Side-chain changes in a minibinder against a HIT family protein

The target was a histidine triad (HIT) family protein from Agitococcus.

Target sequence: MPTIFEKIIAGQAPCHKIAETNLALAFLDIRPLSKGHTLVIPKRHSLDLLAIEQHDLFAVMDLAQQVAKRQMTVLAADGITVWQHNRKAGGQDVFHFHTHVIPRWNGKKLNRPAPLATQQELAALAQLLQF

Starting binder sequence: SSDDDEEDIRAILRSMRKARREIRFYRRQIANLKRRKGGNMTKADRKRLKQLKFMVVIYSQALNDLIDELIAILERM

The predicted pose of the binder on its target:
Amino acid sequence: MPTIFEKIIAGQAPCHKIAETNLALAFLDIRPLSKGHTLVIPKRHSLDLLAIEQHDLFAVMDLAQQVAKRQMTVLAADGITVWQHNRKAGGQDVFHFHTHVIPRWNGKKLNRPAPLATQQELAALAQLLQF
Amino acid sequence: SSDDDEEDIRAILRSMRKARREIRFYRRQIANLKRRKGGNMTKADRKRLKQLKFMVVIYSQALNDLIDELIAILERM
């Protein structure tokens, strides 16, 4: 059964896109742990780190690096947290490989529980962060 | 602490209300599109309808996740 990420890749579900390459897609999380919290996914479905092919893994991590650099510049972040979860026991909640790129600021904790962002907030952030 | 749990509950409830508003908005857009077009939907109309349905799916999943988070807090109190 396709996940929501397959539907986003197919153009069947909208997202707030930051960037897209031949093999990978970056878009904003609707429940951000911090301003600009971004997901980076391979366009080909892979379950997790154990399943992803090396070419797709490199493409995802390359785009994640570019997203992180963009966040540092555009949002004046002080640092970046990168997370990737595998299987339910590892905290995975969508069964399509995805890397979280989370900008951080000194002295500021992550937003927990993660709030639901408005479409207006996400659209404005995507306009600033897209490349 | 119990004060932290109460703050977390309030934050979850605010996000649940946001999710419900988004679901209602997109359901209304679906109904309006079907009413205006009936059986005369173009290819672009069918693409738009599918996108609107997925917005409902996205926010429904977010609502379900928020409910699970709320239940988890309540169970440990």

All structures and outcomes described here were predicted by modelling, and none was checked by experiment.

Round 1 changed binder Lys18 to Tyr and Leu66 to Glu, for a large predicted loss. Lys18, on helix 1, had rested on target Leu116 and hydrogen-bonded to its backbone, while Leu66, on helix 2, had lain against target Arg31. The variant could not be placed reliably, so the cause stayed unclear.

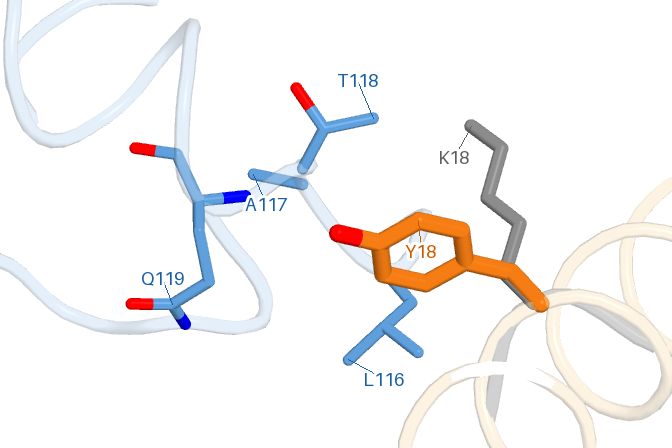
Binder Lys18 to Tyr, overlaid on the parent's pose, with the old side chain gray, the new one orange and target Leu116, Ala117, Thr118 and Gln119 blue. Each close-up shows one of several predicted models, with close polar atoms joined by dashes; the discussion ignores those that don't recur across predictions.

In round 2, binder Ala19 to Val and Lys47 to Leu brought a large predicted loss. The original residues had only grazed target Leu116 and Gly11, respectively. No dependable binding arrangement emerged, which such faint contacts did not explain.

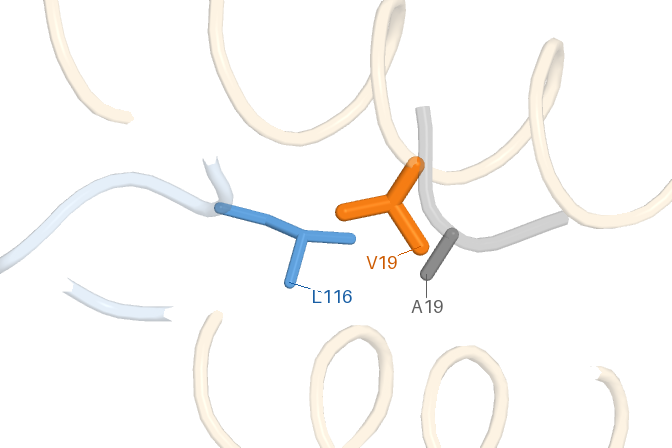
Binder Ala19 to Val, beside target Leu116.

Round 3 tried binder Ser15 to Glu and Tyr59 to Met, and the predicted loss was large. Glu15 kept the hydrogen bond to the backbone of target Leu116 but leaned on Pro115 instead. Met59 still touched target Leu116 but lost the tyrosine's packing and hydrogen bond with Gln119, a possible cost of removing the ring and hydroxyl. Elsewhere, binder Asp8 traded its contact with target Pro113 for a salt bridge to Arg112.

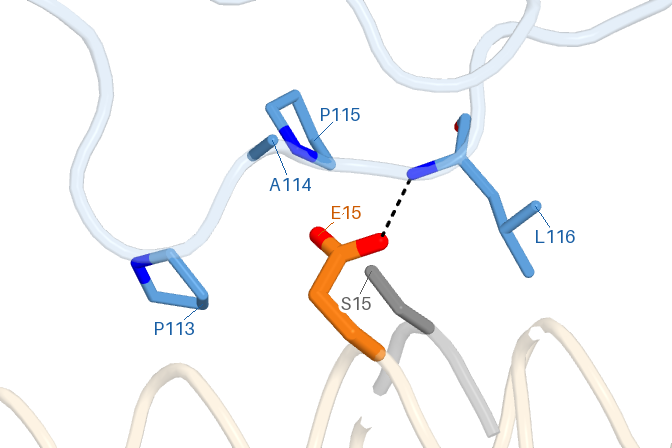
Binder Ser15 to Glu, with target Pro113, Ala114, Pro115 and Leu116.

Round 4 combined binder Ser15 to Leu, Lys18 to Glu, Lys50 to Arg and Gln51 to Ala, giving a large predicted loss. Ser15 and Lys18 had both hydrogen-bonded to the backbone of target Leu116, while Lys50 and Gln51 had met target Gln12 and Pro14. Neither a leucine nor a charged glutamate side chain can donate a hydrogen bond, which may have mattered, but the modelled complex was too uncertain to tell.

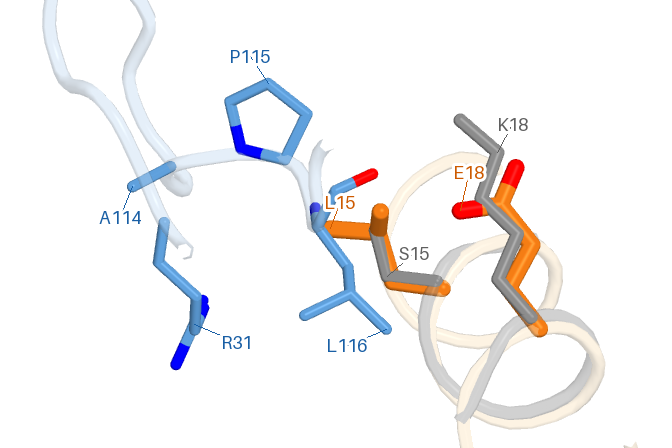
Binder Ser15 to Leu and Lys18 to Glu, overlaid on the parent's pose, with target Arg31, Ala114, Pro115 and Leu116.

Binder Asp8 to Glu and Leu66 to Ser, in round 5, produced a large predicted loss. The old side chains had touched target Pro113 and Arg31, respectively. Serine offers less packing surface than leucine, but without a trustworthy structure neither substitution could be singled out.

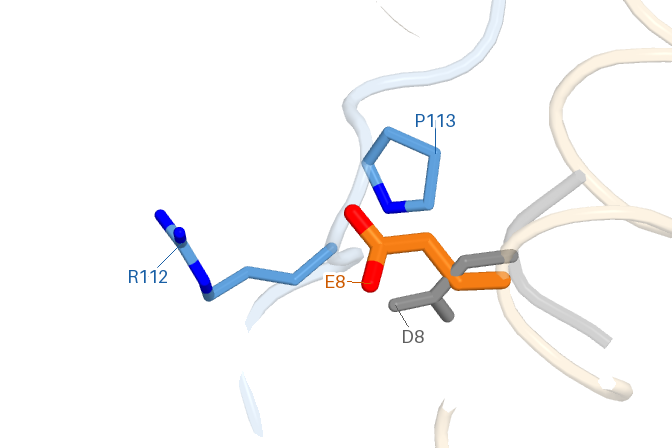
Binder Asp8 to Glu, near target Arg112 and Pro113.

Round 6 changed binder Lys18 to Ile and Phe54 to Asn, for a predicted gain. Ile18 gave up the lysine's hydrogen bond and nestled against target Leu116 and Thr118. On helix 2, Phe54 had covered target Lys7, Gln12 and Ala13, whereas Asn54 kept the Ala13 contact and hydrogen-bonded to the Gln12 backbone. A branched hydrophobe plausibly suited the first patch and an amide the exposed loop backbone, though their contributions were not separated. This variant became the parent sequence.

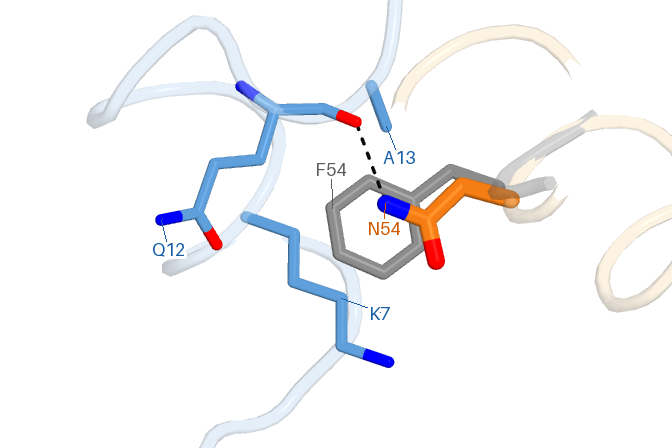
Binder Phe54 to Asn, with target Lys7, Gln12 and Ala13.

In round 7, binder Ala11 to Ile and Ile12 to Leu yielded a predicted gain. Ala11 had made no lasting contact, but Ile11 reached from helix 1 to target Pro113 and Pro115. Leu12 touched target Pro113 as its predecessor had. Added nonpolar contact with the proline rings was a likely reason, although Ile11 was not tested alone. Both substitutions were carried forward.

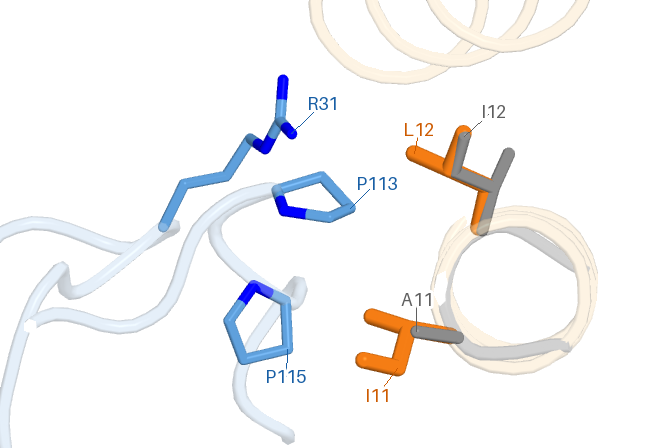
Binder Ile12 to Leu and Ala11 to Ile, with target Arg31, Pro113 and Pro115.

Round 8 made binder Lys50 to Val, Leu52 to Ser, Ile58 to Leu and Ala62 to Ile, all on helix 2, and the result was a predicted gain. Val50 and Leu58 preserved contacts with target Gln12 and Ile4, and Ser52 stayed off the interface. Where Ala62 had only brushed target Leu116, Ile62 sat against both Leu116 and Ile30, and binder Tyr59 now reached target Ile30 too. Better filling of this hydrophobic patch may have contributed. All four substitutions entered the parent sequence.

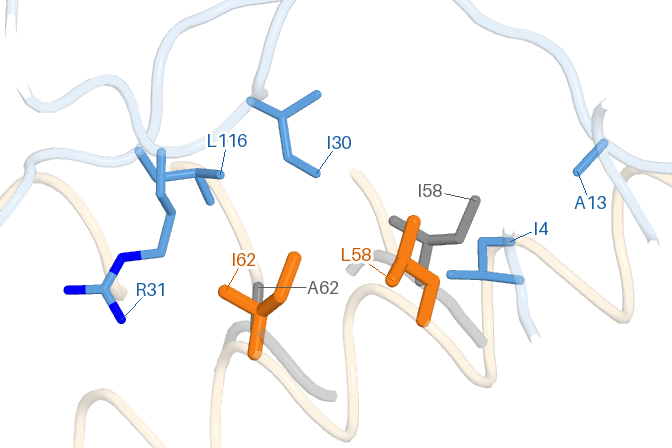
Binder Ile58 to Leu and Ala62 to Ile, with target Ile4, Ala13, Ile30, Arg31 and Leu116.

Binder Ala19 to Lys and Met55 to Gln followed in round 9, with a large predicted loss. Ala19 had been at the fringe of target Leu116, and Met55 had lain on target Pro14. A polar amide may be a poorer partner for that ring, but no reliable complex was available to show it.

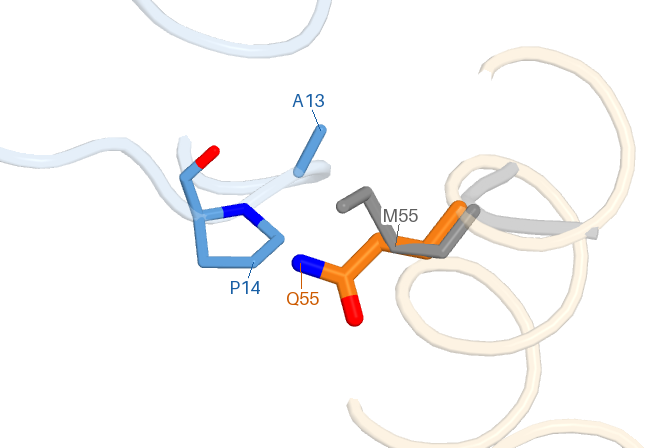
Binder Met55 to Gln, overlaid on the parent's pose, with target Ala13 and Pro14.

Round 10 changed binder Asp8 to Gly and Val50 to Ala, leaving the prediction essentially unchanged. Their respective contacts with target Pro113 and Gln12 dwindled to a light touch, suggesting that neither bore much of the load. The parent sequence was retained.

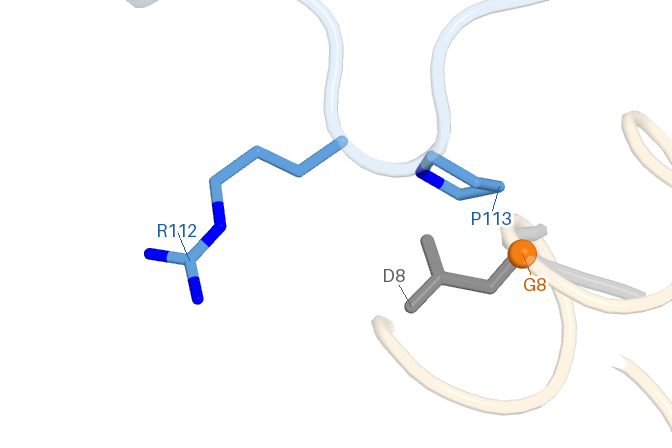
Binder Asp8 to Gly, near target Arg112 and Pro113.

In round 11, binder Arg21 to Leu and Ile62 to Trp gave a large predicted loss. Position 21 had no consistent target contact before or after, and Trp62 met target Ile30 and Leu116 just as isoleucine had. The indole may have been too bulky, but the contacts did not account for the result.

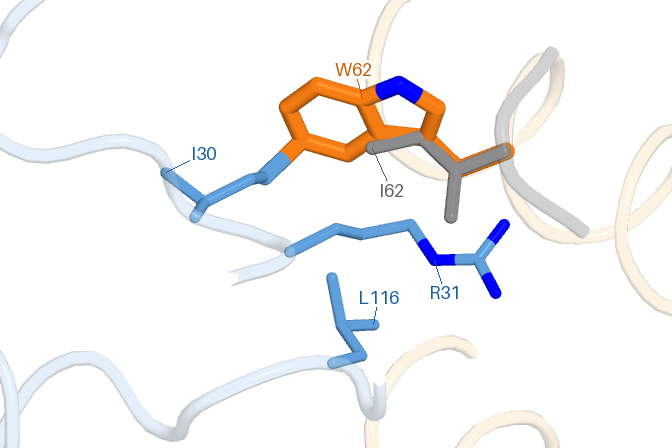
Binder Ile62 to Trp, with target Ile30, Arg31 and Leu116.

Round 12 paired binder Glu22 to Arg with Leu66 to Tyr, and a large predicted loss resulted. Glu22 had skimmed target Gln119, and Leu66 had rested on target Arg31. The binder now sat differently, with Arg22 hydrogen-bonded to the backbone of target Ala76, and Tyr66 bonded to that of target Asn106 while lying against Gly107 and Lys108. These contacts apparently did not make up for leaving the earlier arrangement.

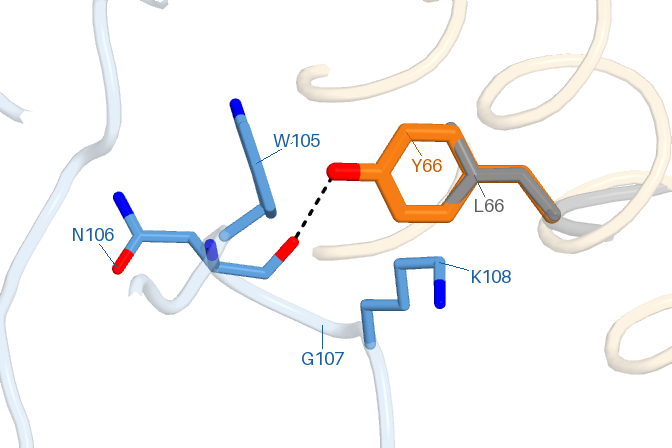
Binder Leu66 to Tyr, with the parent overlaid on the new pose, beside target Trp105, Asn106, Gly107 and Lys108.

Round 13 tried binder Tyr26 to Asn and Leu66 to Ser, for a predicted loss. Position 26 lost its faint contact with target Pro14, and the short Ser66 scarcely reached target Arg31. Binder Ser15 also stopped packing against target Leu116, although binder Gln51 and Leu58 picked up target Ala13 and Ile30. Reduced packing along the arginine was one possible cause.

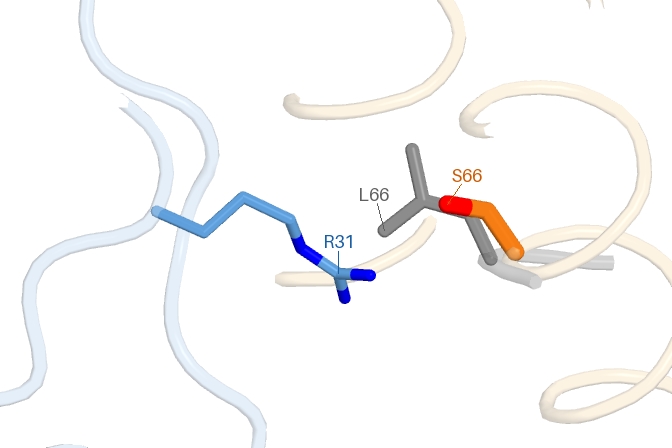
Binder Leu66 to Ser, beside target Arg31.

Binder Ile11 to Leu, Ala19 to Asn, Glu22 to Asp and Tyr26 to Arg made up round 14, a large predicted loss. The binder shifted, taking position 11 from target Pro113 and Pro115 to Leu116 and Thr118. The other three positions, previously marginal, found new partners. Asn19 hydrogen-bonded to target Lys35, Asp22 formed salt bridges with target Lys35 and Lys108, and Arg26 met target Trp105 and the Leu75 backbone. New polar contacts again seemed a poor exchange for the parent's fit.

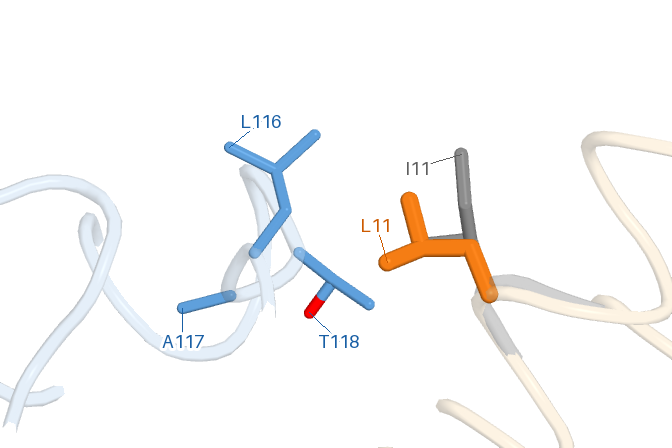
Binder Ile11 to Leu, with the parent overlaid on the new pose, beside target Leu116, Ala117 and Thr118.

Round 15 changed binder Met55 to Gln, Tyr59 to Phe, Ile62 to His and Glu69 to Ile, and the predicted loss was large. The substitutions removed the hydroxyl available to target Gln119 and the charge paired with target Arg31. They also put more polar groups where hydrophobes had met target Pro14, Ile30 and Leu116. Any of these could have mattered, and the variant's placement was too doubtful to distinguish them.

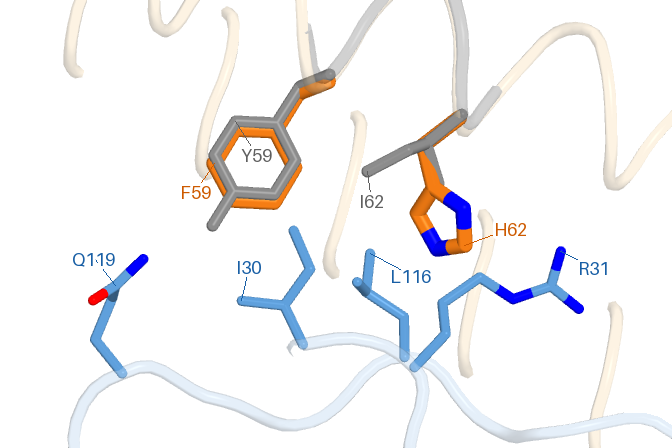
Binder Tyr59 to Phe and Ile62 to His, overlaid on the parent's pose, with target Ile30, Arg31, Leu116 and Gln119.

In round 16, binder Leu12 to Ile, Ser15 to Asp, Phe25 to Asn and Asn54 to Val led to a large predicted loss. Ile12 came away from target Pro113, Asp15 kept the bond to the target Leu116 backbone, and position 25 remained out of contact. Val54 touched target Lys7 and Ala13 but could not make the hydrogen bonds that the parent's Asn54 formed with target Lys7 and the Gln12 backbone. Binder Arg14 also lost its salt bridge to target Glu121, and binder Leu58 and Tyr59 parted from target Ile4 and Ile30, so the cost may have been widely spread.

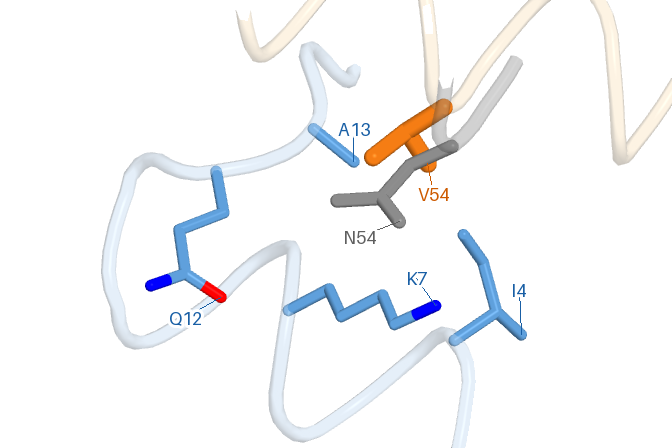
Binder Asn54 to Val, with target Ile4, Lys7, Gln12 and Ala13.

The best design came from round 8. It carried the substitutions of rounds 6, 7 and 8, together a large predicted gain over the start, and its interface was modelled with confidence.

Final binder sequence: SSDDDEEDIRILLRSMRIARREIRFYRRQIANLKRRKGGNMTKADRKRLVQSKNMVVLYSQILNDLIDELIAILERM

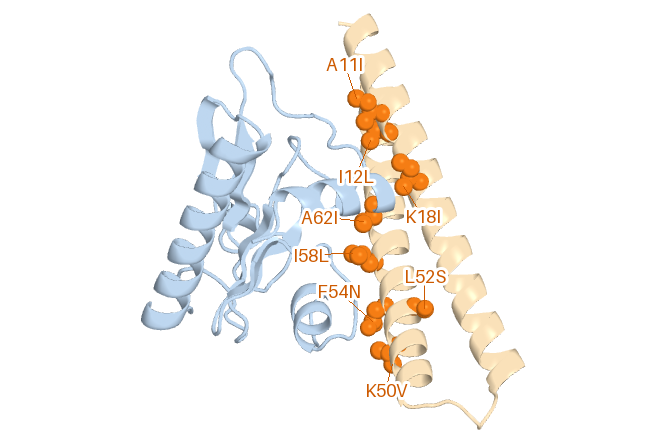
The final complex, with the target pale blue, the binder pale orange and side chains that differ from the start as orange spheres.

Overall, the predictions favored medium-sized hydrophobic side chains against this target's loops. On binder helix 1, that meant Ile11 and Leu12 at the target's Pro113 and Pro115 patch, and Ile18 at target Leu116 and Thr118. On helix 2, it meant Met55 at target Pro14, Leu58 at target Ile4, Ile62 with the Tyr59 ring at target Ile30 and Leu116, and Leu66 along target Arg31. Around these, the favored design had hydrogen bonds from binder Ser15 to the target Leu116 backbone, Asn54 to target Lys7 and Gln12, and Tyr59 to target Gln119. Salt bridges joined binder Arg14 and Glu69 to target Glu121 and Arg31, and binder positions 8 and 50 tolerated smaller residues.

The predictions disfavored binders with larger residues at 15 or 19, glutamine at 55, an aromatic ring at 62, or replacements for Tyr59 or Leu66. Every substitution came with others, so each of these preferences remained an inference.